A nanobody designed against a VRR-NUC domain-containing protein from Bacillota

Target sequence: MLESSLEKRLVRDVEKAGGLCWKIGQNGKPDRMCLLPDGKAVFVEMKRPGEEPRPLQKKMHRRLRSLGFTVEVIDSQEGIEVFIREIRTASLSGLRD

Starting nanobody, with residues numbered sequentially along the chain: QVQLVESGGGLVQPGGSLRLSCAASGSTSGIIAIGWYRQAPGEQRESVASMPILNKPNYADSVKGRFTISRDNAKNTVALQMNSLKPEDTAVYYCHALSIVNGDLPDYWGQGTQVTVSS

Backbone model:
């Protein structure tokens, strides 16, 4: 499956869950910044199945985490499903809490 | 297009306190994190404290429990309260903003303010 097809699926599913998923076009930066319904910001790096982030990307991920952001690496449709489930679970908890 | 101006640096004895302030102006609506880096002579610039949008502040291990980042009531300002200062905290402190603009993530830097912790 193409990385771009996974990214298109991610955007659609985040929006259906009530979030926003903004494109980042800068080389070496994660593909997306997602704003979630529970009020959190998460950077997402899309990869082909089994592919790891490149050294430049790993360095940027460490930097973003040091600024307090969450960074996820997603390489499959199953990874998207897990991510969306976590969004929905966090939204329910935030609603009660 | 973001301008950052630091203030509050100075000379202080070990164990003392300082409060740094950073005023942001210009195209500030795109800022997604604002905070502080520092650079000692001959060293690499390092993150000290950061206030990302929506998420809780993050701190370098060396300053946890001693430094507190906060947003001032005056809007578009961020402050760094530095307590229990040590000689190793001596550095130029830079205000830093990370923005999201038209799909890019530009960084903006202040000019820096000197903090010196010495007897």
């Amino acid at each position: 499956m193409l990385e771009s097809s996974l990214e298109k699926r991610l955007v659609r599913d985040v929006e259906k869950a009530g979030g926003l998923c903004w494109k980042i076009g800068q080389n070496g930066k994660p593909d997306r910044m997602c704003l979630l319904p529970d009020g959190k910001a998460v950077f997402v790096e899309m990869k082909r199945p089994g592919e790891e982030p490149r050294p430049l990307q790993k360095k940027m991920h460490r930097r973003l985490r040091s600024l307090g952001f969450t960074v996820e690496v997603i390489d499959s449709q199953e990874g998207i499903e897990v991510f969306i489930r976590e969004i929905r679970t966090a939204s329910l908890s935030g609603l009660r809490d | 297009q973001v301008q950052l101006v630091e203030s509050g640096g100075g000379l202080v004895q070990p164990g003392g306190s300082l409060r740094l302030s950073c005023a942001a102006s210009g195209s500030t609506s795109g800022i997604i994190a604002i905070g502080w880096y520092r650079q000692a002579p001959g060293e690499q610039r390092e993150s000290v404290a950061s206030m990302p949008i929506l998420n809780k502040p993050n701190y370098a291990d060396s300053v946890k429990g001693r430094f507190t980042i906060s947003r001032d009531n005056a809007k578009n300002t961020v402050a760094l309260q530095m307590n229990s200062l040590k000689p190793e905290d001596t550095a130029v402190y830079y205000c830093h903003a990370l923005s999201i603009v038209n799909g890019d993530l530009p960084d903006y830097w202040g000019q820096g303010t000197q903090v010196t912790v010495s007897s």

All structures and binding effects described here were computed estimates, which would have to be confirmed by experiment.

1. The binder was modified with glycine in place of Leu54, and its predicted affinity for the target rose sharply. In CDR2, the leucine had rested against target Gly39 and Lys40, which the glycine only grazed. Neighboring binder residues gained contacts, however: Ile53 with target Ala41, Asn55 with Lys40 and Asn58 with Leu67. Removing the side chain may have let the loop settle against the target strand. This variant replaced the starting design as the reference for comparison.

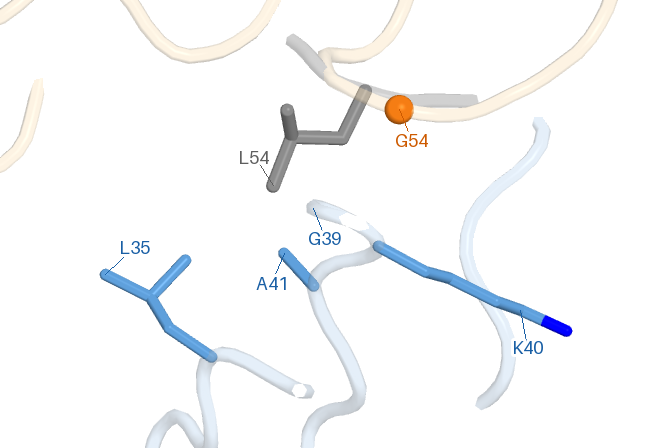
Glycine in place of Leu54 near target Gly39, Lys40 and Ala41, with the old side chain gray, the new residue orange and target residues blue. Dashes in these pictures mark polar contacts in a single prediction; only those that persist from model to model count as bonds in the text.

2. When introduced into the reference, alanine in place of Asn58 improved predicted binding. This CDR2 asparagine had hydrogen-bonded to the backbone of target Ser66 and lain against Leu67 and Gly68, at the end of a helix. Alanine made only glancing contact with them, so the contacts did not explain the gain. Possibly the hydrogen bond had not repaid the cost of stripping water from the amide. The edit was carried forward.

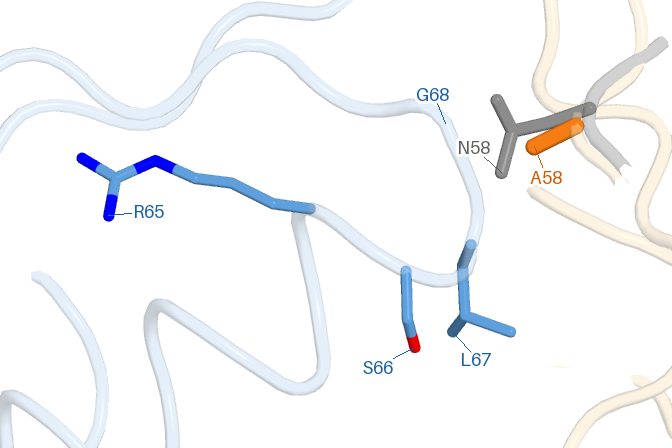
Alanine in place of Asn58, beside target Ser66, Leu67 and Gly68.

3. Glutamate in place of Asn55, together with glutamate in place of Asp104, came out ahead in modelled binding. In CDR2, Glu55 still lay against target Lys40 but now formed a salt bridge with it, and exchanged a hydrogen bond to the Gly68 backbone for one to Thr70. In CDR3, Glu104 touched target Gln26 as the aspartate had, while binder Leu98 gained contact with target Phe69. The new charge pair was a plausible cause, although neither edit was tested alone. Both entered the reference.

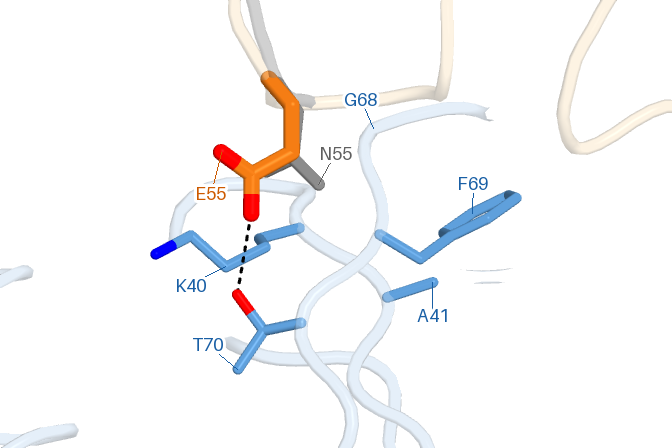
Glutamate in place of Asn55, among target Lys40, Gly68 and Thr70.

4. The variant with valine in place of Asp107 was predicted to lose much of its affinity. The CDR3 aspartate had formed a salt bridge with Arg63 on the target helix, and without it no reliable binding arrangement emerged. Valine could offer the arginine neither a countercharge nor a hydrogen bond, which probably accounted for the loss. The reference was unchanged.

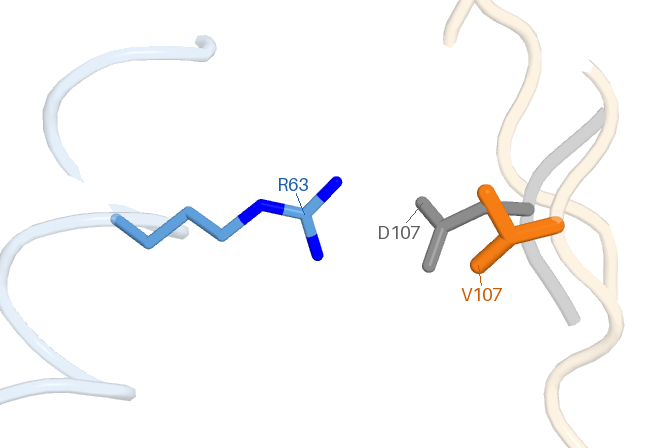
Valine in place of Asp107 near target Arg63, overlaid on the earlier design's pose.

5. Given valine in place of Ser50, binding was expected to be greatly diminished. This CDR2 serine had sat against target Leu67 and hydrogen-bonded to its backbone, whereas the variant could not be positioned on the target with confidence. Valine likely removed the bonding hydroxyl while crowding a close approach to the main chain. Serine was retained.

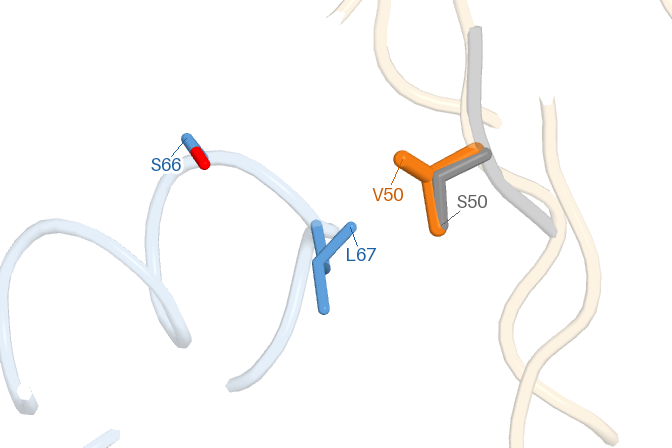
Valine in place of Ser50 near target Ser66 and Leu67, overlaid on the earlier design's pose.

6. Glutamine in place of His96 and tryptophan in place of Leu98 appeared to leave predicted affinity far lower. In the reference, these CDR3 residues had supplied a hydrogen bond to target Arg63 and a nonpolar contact with Phe69, respectively. The variant had no dependable bound structure. Altered hydrogen bonding, the bulk of the indole ring or both could have been responsible, and neither edit was kept.

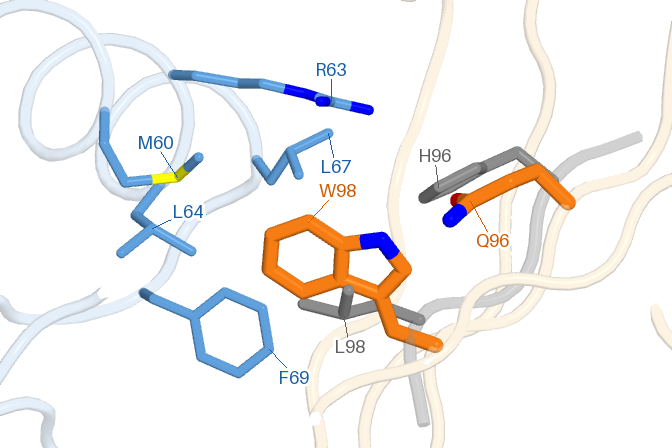
Glutamine in place of His96 and tryptophan in place of Leu98, with target Arg63, Leu67 and Phe69.

7. The binder received isoleucine in place of both Ser50 and Asp107, and its computed affinity fell steeply. Its placement on the target became uncertain. Isoleucine could reproduce neither the serine's hydrogen bond to the target Leu67 backbone nor the aspartate's salt bridge with Arg63. The result echoed the separate valine edits at these positions, and the reference stood.

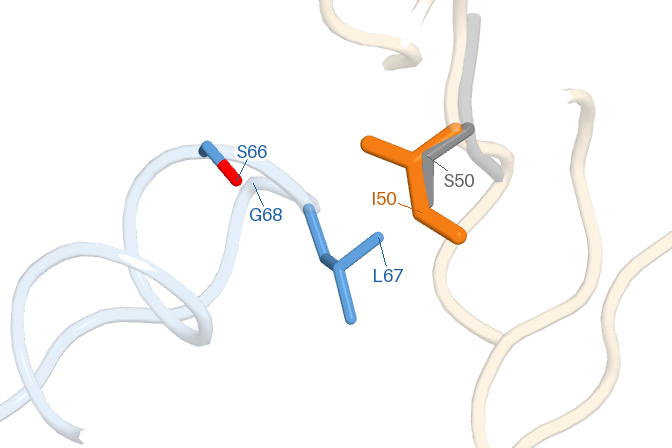
Isoleucine in place of Ser50 near target Ser66, Leu67 and Gly68, overlaid on the earlier design's pose.

8. On introduction, aspartate in place of Gly54 severely impaired predicted binding. Like glycine, it scarcely reached target Gly39 and Lys40, and it formed no salt bridge with the lysine. Meanwhile, binder Glu55 lost its packing and salt bridge with Lys40, and Leu98 lost contact with target Phe69. A side chain here seemed to unsettle the loop, outweighing any attraction to the nearby positive charge. Glycine was kept.

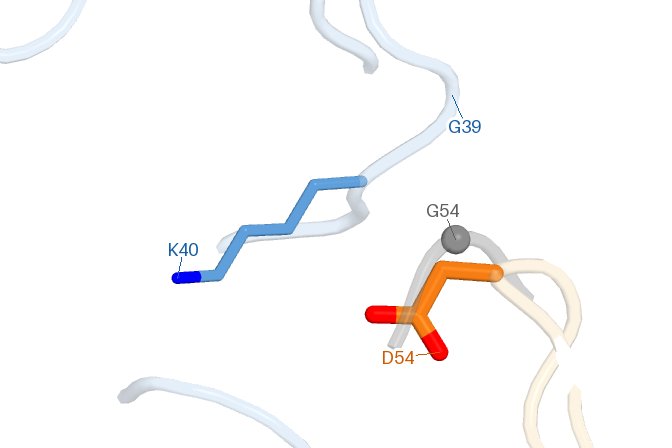
Aspartate in place of Gly54, beside target Gly39 and Lys40.

9. Leucine in place of Gly54, a return to the starting residue, ranked far behind the reference in predicted binding. The leucine packed against target Gly39, and binder Glu55 gained a hydrogen bond to the Ala41 backbone. However, the contacts of binder Ile53 with Ala41 and of Leu98 with Phe69 disappeared. Since nonpolar and charged side chains had both fared poorly, glycine's small size or backbone freedom probably mattered most. The reversion was discarded.

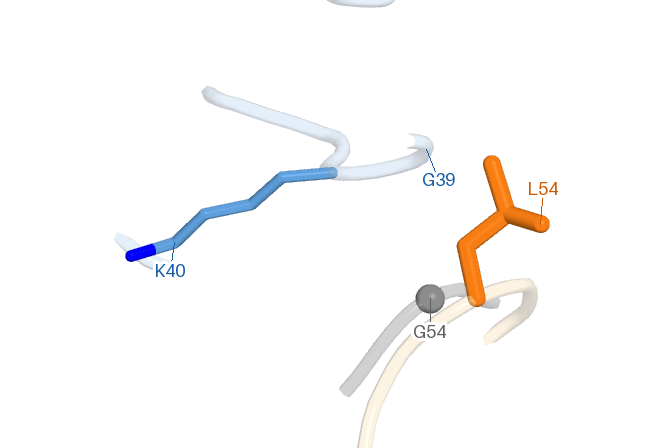
Leucine in place of Gly54, beside target Gly39 and Lys40.

10. The variant carrying alanine in place of Ser99 was predicted to keep roughly the affinity of the reference. Neither residue made persistent contact with the target from this CDR3 position, suggesting that the hydroxyl contributed little to the interface. With no clear gain, the edit was not adopted.

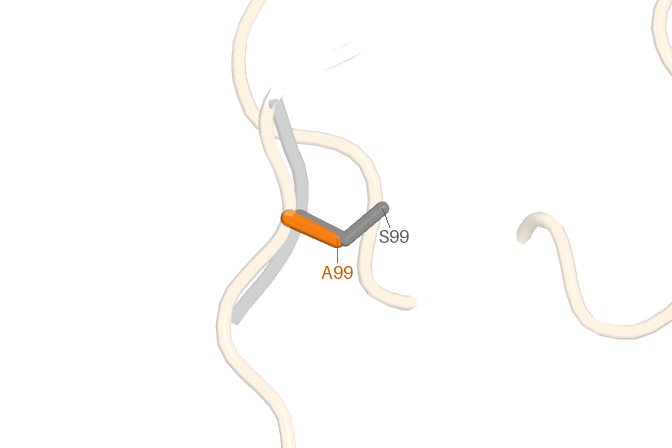
Alanine in place of Ser99, with no target residue close enough to be drawn.

11. With tyrosine in place of Gly54 and glutamine in place of Asp107, much weaker binding was expected. No trustworthy pose was obtained. Tyrosine put a large ring where glycine had skirted target Gly39 and Lys40, and glutamine, although polar, lacked the charge for a salt bridge with Arg63. Either could have sufficed, given the earlier single edits at these positions. Neither was carried forward.

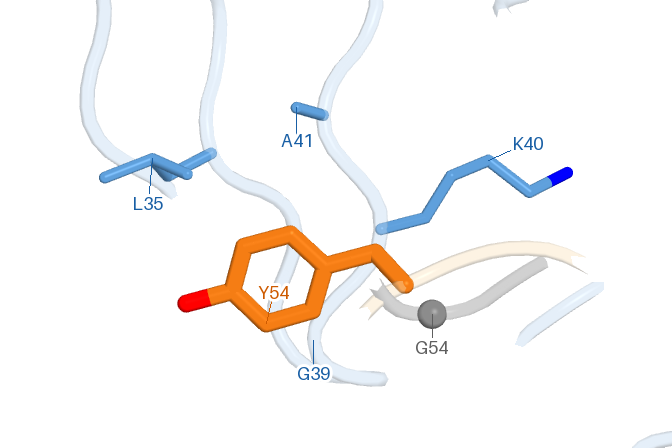
Tyrosine in place of Gly54 near target Gly39, Lys40 and Ala41, overlaid on the earlier design's pose.

12. Proline in place of Ile53 seemed to leave modelled affinity lower. The proline preserved this CDR2 position's contact with target Ala41 and added one with Phe69, so the contacts alone gave no reason for the decline. Its ring may have restricted the backbone unfavorably directly after binder Pro52. Isoleucine remained in the reference.

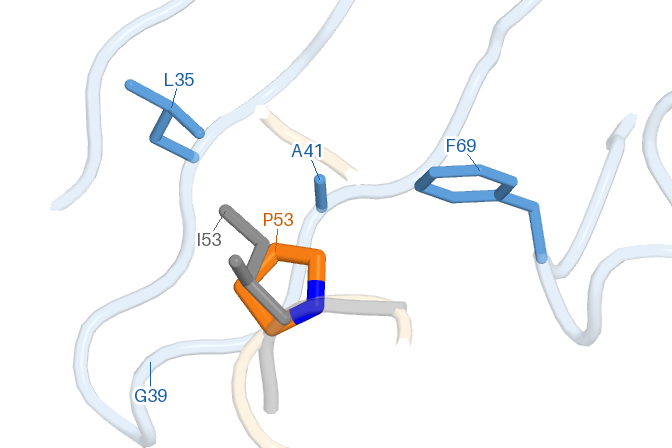
Proline in place of Ile53, near target Ala41 and Phe69.

13. CDR3 was altered with isoleucine in place of Gly103 and phenylalanine in place of Leu105, and predicted affinity dropped markedly. Gly103 had shared a main-chain hydrogen bond with target Gly25. Leu105 had nestled against Ile24 and Phe43 and made a backbone hydrogen bond to Gln26. The variant lacked a well-defined binding mode, perhaps because this close fit could not absorb extra bulk at one or both sites. The pair was set aside.

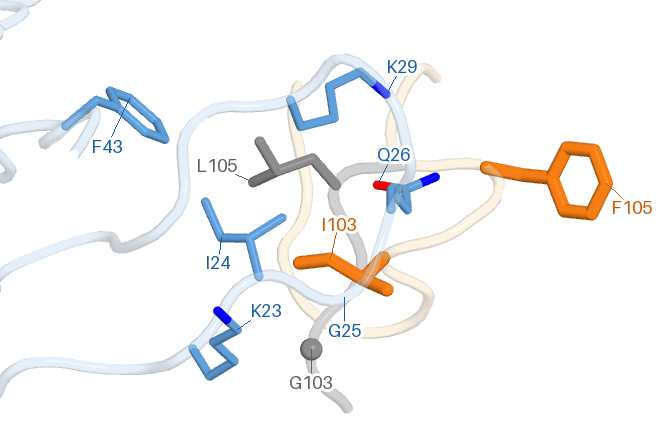
Isoleucine in place of Gly103 and phenylalanine in place of Leu105 near target Ile24, Gly25, Gln26 and Phe43, overlaid on the earlier design's pose.

14. When placed in CDR2, threonine in place of Pro52 greatly weakened computed binding. Threonine still lay against target Gly68 and Phe69, but the salt bridge from binder Glu55 to Lys40 was lost, as was the contact of Leu98 with Phe69. These indirect losses suggested that proline's rigidity had helped hold the loop and the binder in position. Proline was retained.

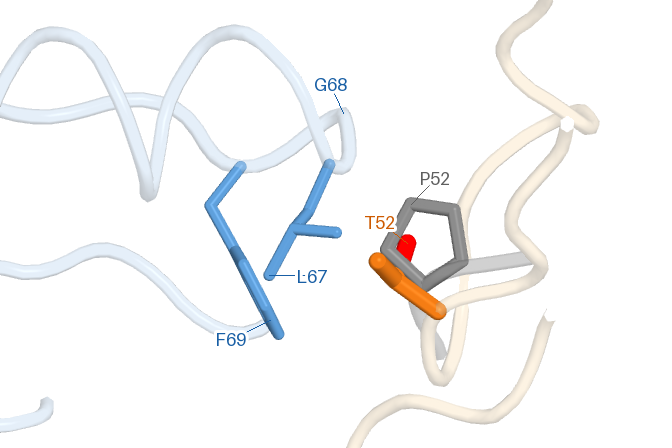
Threonine in place of Pro52, beside target Gly68 and Phe69.

15. Phenylalanine in place of Ser50, combined with tryptophan in place of His96, was a heavy loser in predicted binding. The complex could not be modelled convincingly. Large aromatic groups had replaced the residues that hydrogen-bonded to the target Leu67 backbone and to Arg63, plausibly crowding the helix as well as disrupting those bonds. Their separate effects were unresolved, and the reference was kept.

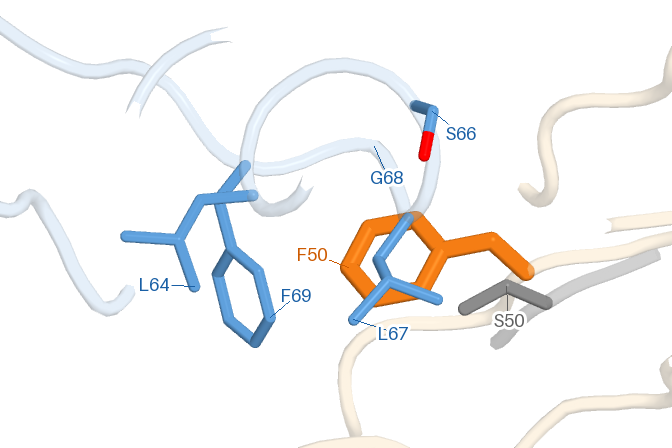
Phenylalanine in place of Ser50 near target Leu67, Gly68 and Phe69, overlaid on the earlier design's pose.

16. The variant with valine in place of Gly103 was computed to lose a great deal of affinity. Valine maintained the main-chain hydrogen bond with target Gly25 and even packed against that residue, but binder Leu98 no longer touched Phe69. A branched side chain, here as in the earlier isoleucine variant, may have strained or displaced CDR3. Glycine stayed.

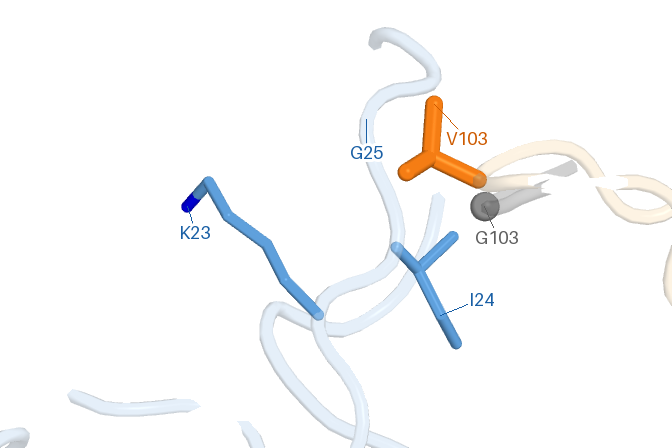
Valine in place of Gly103, beside target Lys23, Ile24 and Gly25.

17. Given phenylalanine in place of Leu105, this time alone, binding was expected to be far poorer. No reliable pose remained, showing that this edit could disrupt the modelled complex without any change at position 103. The site formed by target Ile24 and Phe43 apparently suited a flexible aliphatic side chain better than a larger, flat ring. Leucine was retained.

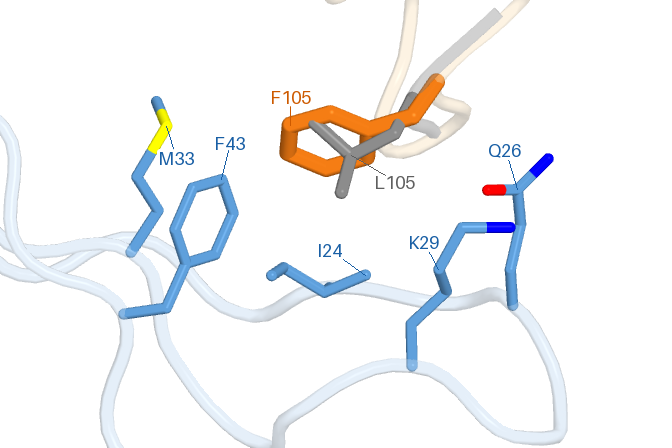
Phenylalanine in place of Leu105, with target Ile24, Gln26 and Phe43.

18. Glycine in place of Ser50 and serine in place of Glu104 appeared to leave predicted affinity much lower. The reference's contacts from these positions, with target Leu67 and Gln26 respectively, gave way to an uncertain pose. Because glycine added no bulk, the missing hydroxyl was the feature shared by the replacements at position 50, although the edit at 104 might also have contributed. Both were discarded.

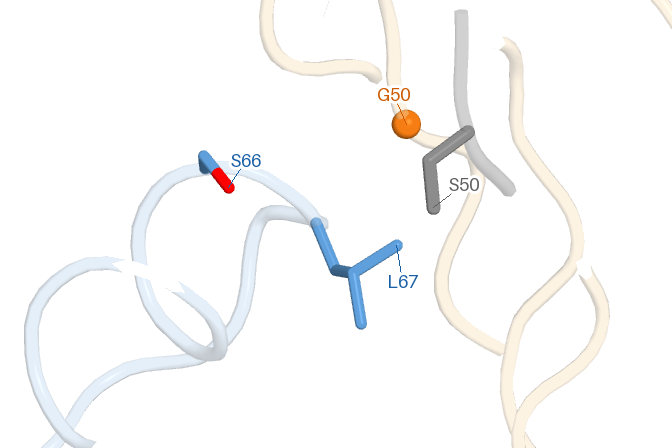
Glycine in place of Ser50, near target Ser66 and Leu67.

19. The binder was given phenylalanine in place of Ala58 and glutamine in place of His96, and its modelled affinity fell substantially. Phe58 packed against target Ser66, Leu67 and Gly68, which alanine had only brushed. Gln96, however, lost the histidine's hydrogen bond and hardly reached Arg63 or Leu67, and binder Leu98 parted from Phe69. The added packing did not rescue the pair, though the loss could not be assigned to either edit. The reference was unchanged.

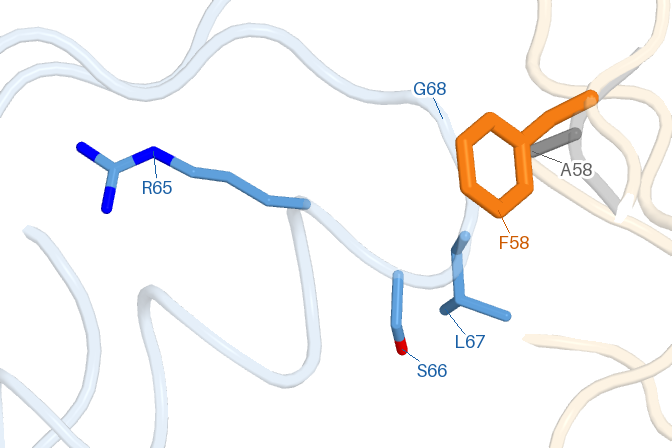
Phenylalanine in place of Ala58, beside target Ser66, Leu67 and Gly68.

The best design overall was variant 3, which carried glycine in place of Leu54, glutamate in place of Asn55, alanine in place of Asn58 and glutamate in place of Asp104. Its interface was modelled with confidence, and its predicted binding was far better than that of the starting nanobody.

Final sequence: QVQLVESGGGLVQPGGSLRLSCAASGSTSGIIAIGWYRQAPGEQRESVASMPIGEKPAYADSVKGRFTISRDNAKNTVALQMNSLKPEDTAVYYCHALSIVNGELPDYWGQGTQVTVSS

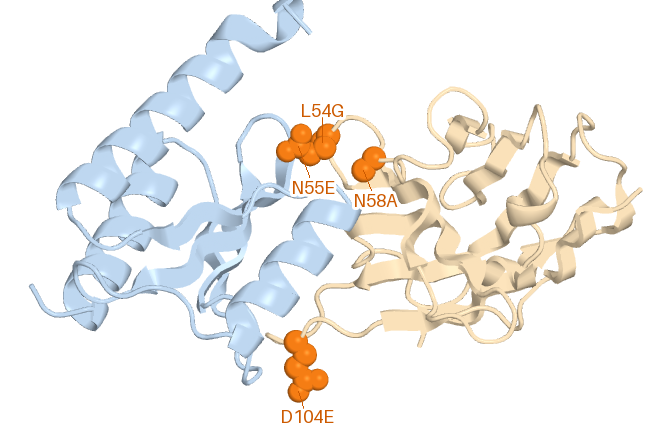
The final complex, with the target pale blue, the binder pale orange and the side chains that differ from the start as orange spheres.

The predictions favored polar partners for the target helix: binder Asp107 paired with Arg63, His96 and framework Tyr37 hydrogen-bonded to the same arginine, and the small Ser50 bonded to the Leu67 backbone. They also favored nonpolar packing around target Phe69, supplied by binder Ile32, Ala33, Pro52 and Leu98. Binder Ile100 covered target Trp22 and Met33, and Leu105 fitted against Ile24 and Phe43. Tyr37, Ile32, Ala33 and Ile100 were never varied, and His96 and Leu98 only in pairs of edits, so their individual requirements were less certain.

In CDR2, the preferred arrangement was a rigid Pro52, an aliphatic Ile53 against target Ala41, glycine at 54, a glutamate at 55 reaching Lys40 and Thr70, and a small residue at 58. In CDR3, glycine was preferred at 103, opposite target Gly25. The predictions argued against side chains at either glycine, an aromatic ring at 105, proline at 53, and loss of the hydroxyl at 50 or the charge at 107. Extra contact at an edited position was a poor guide to predicted affinity, since it often came with lost contacts elsewhere.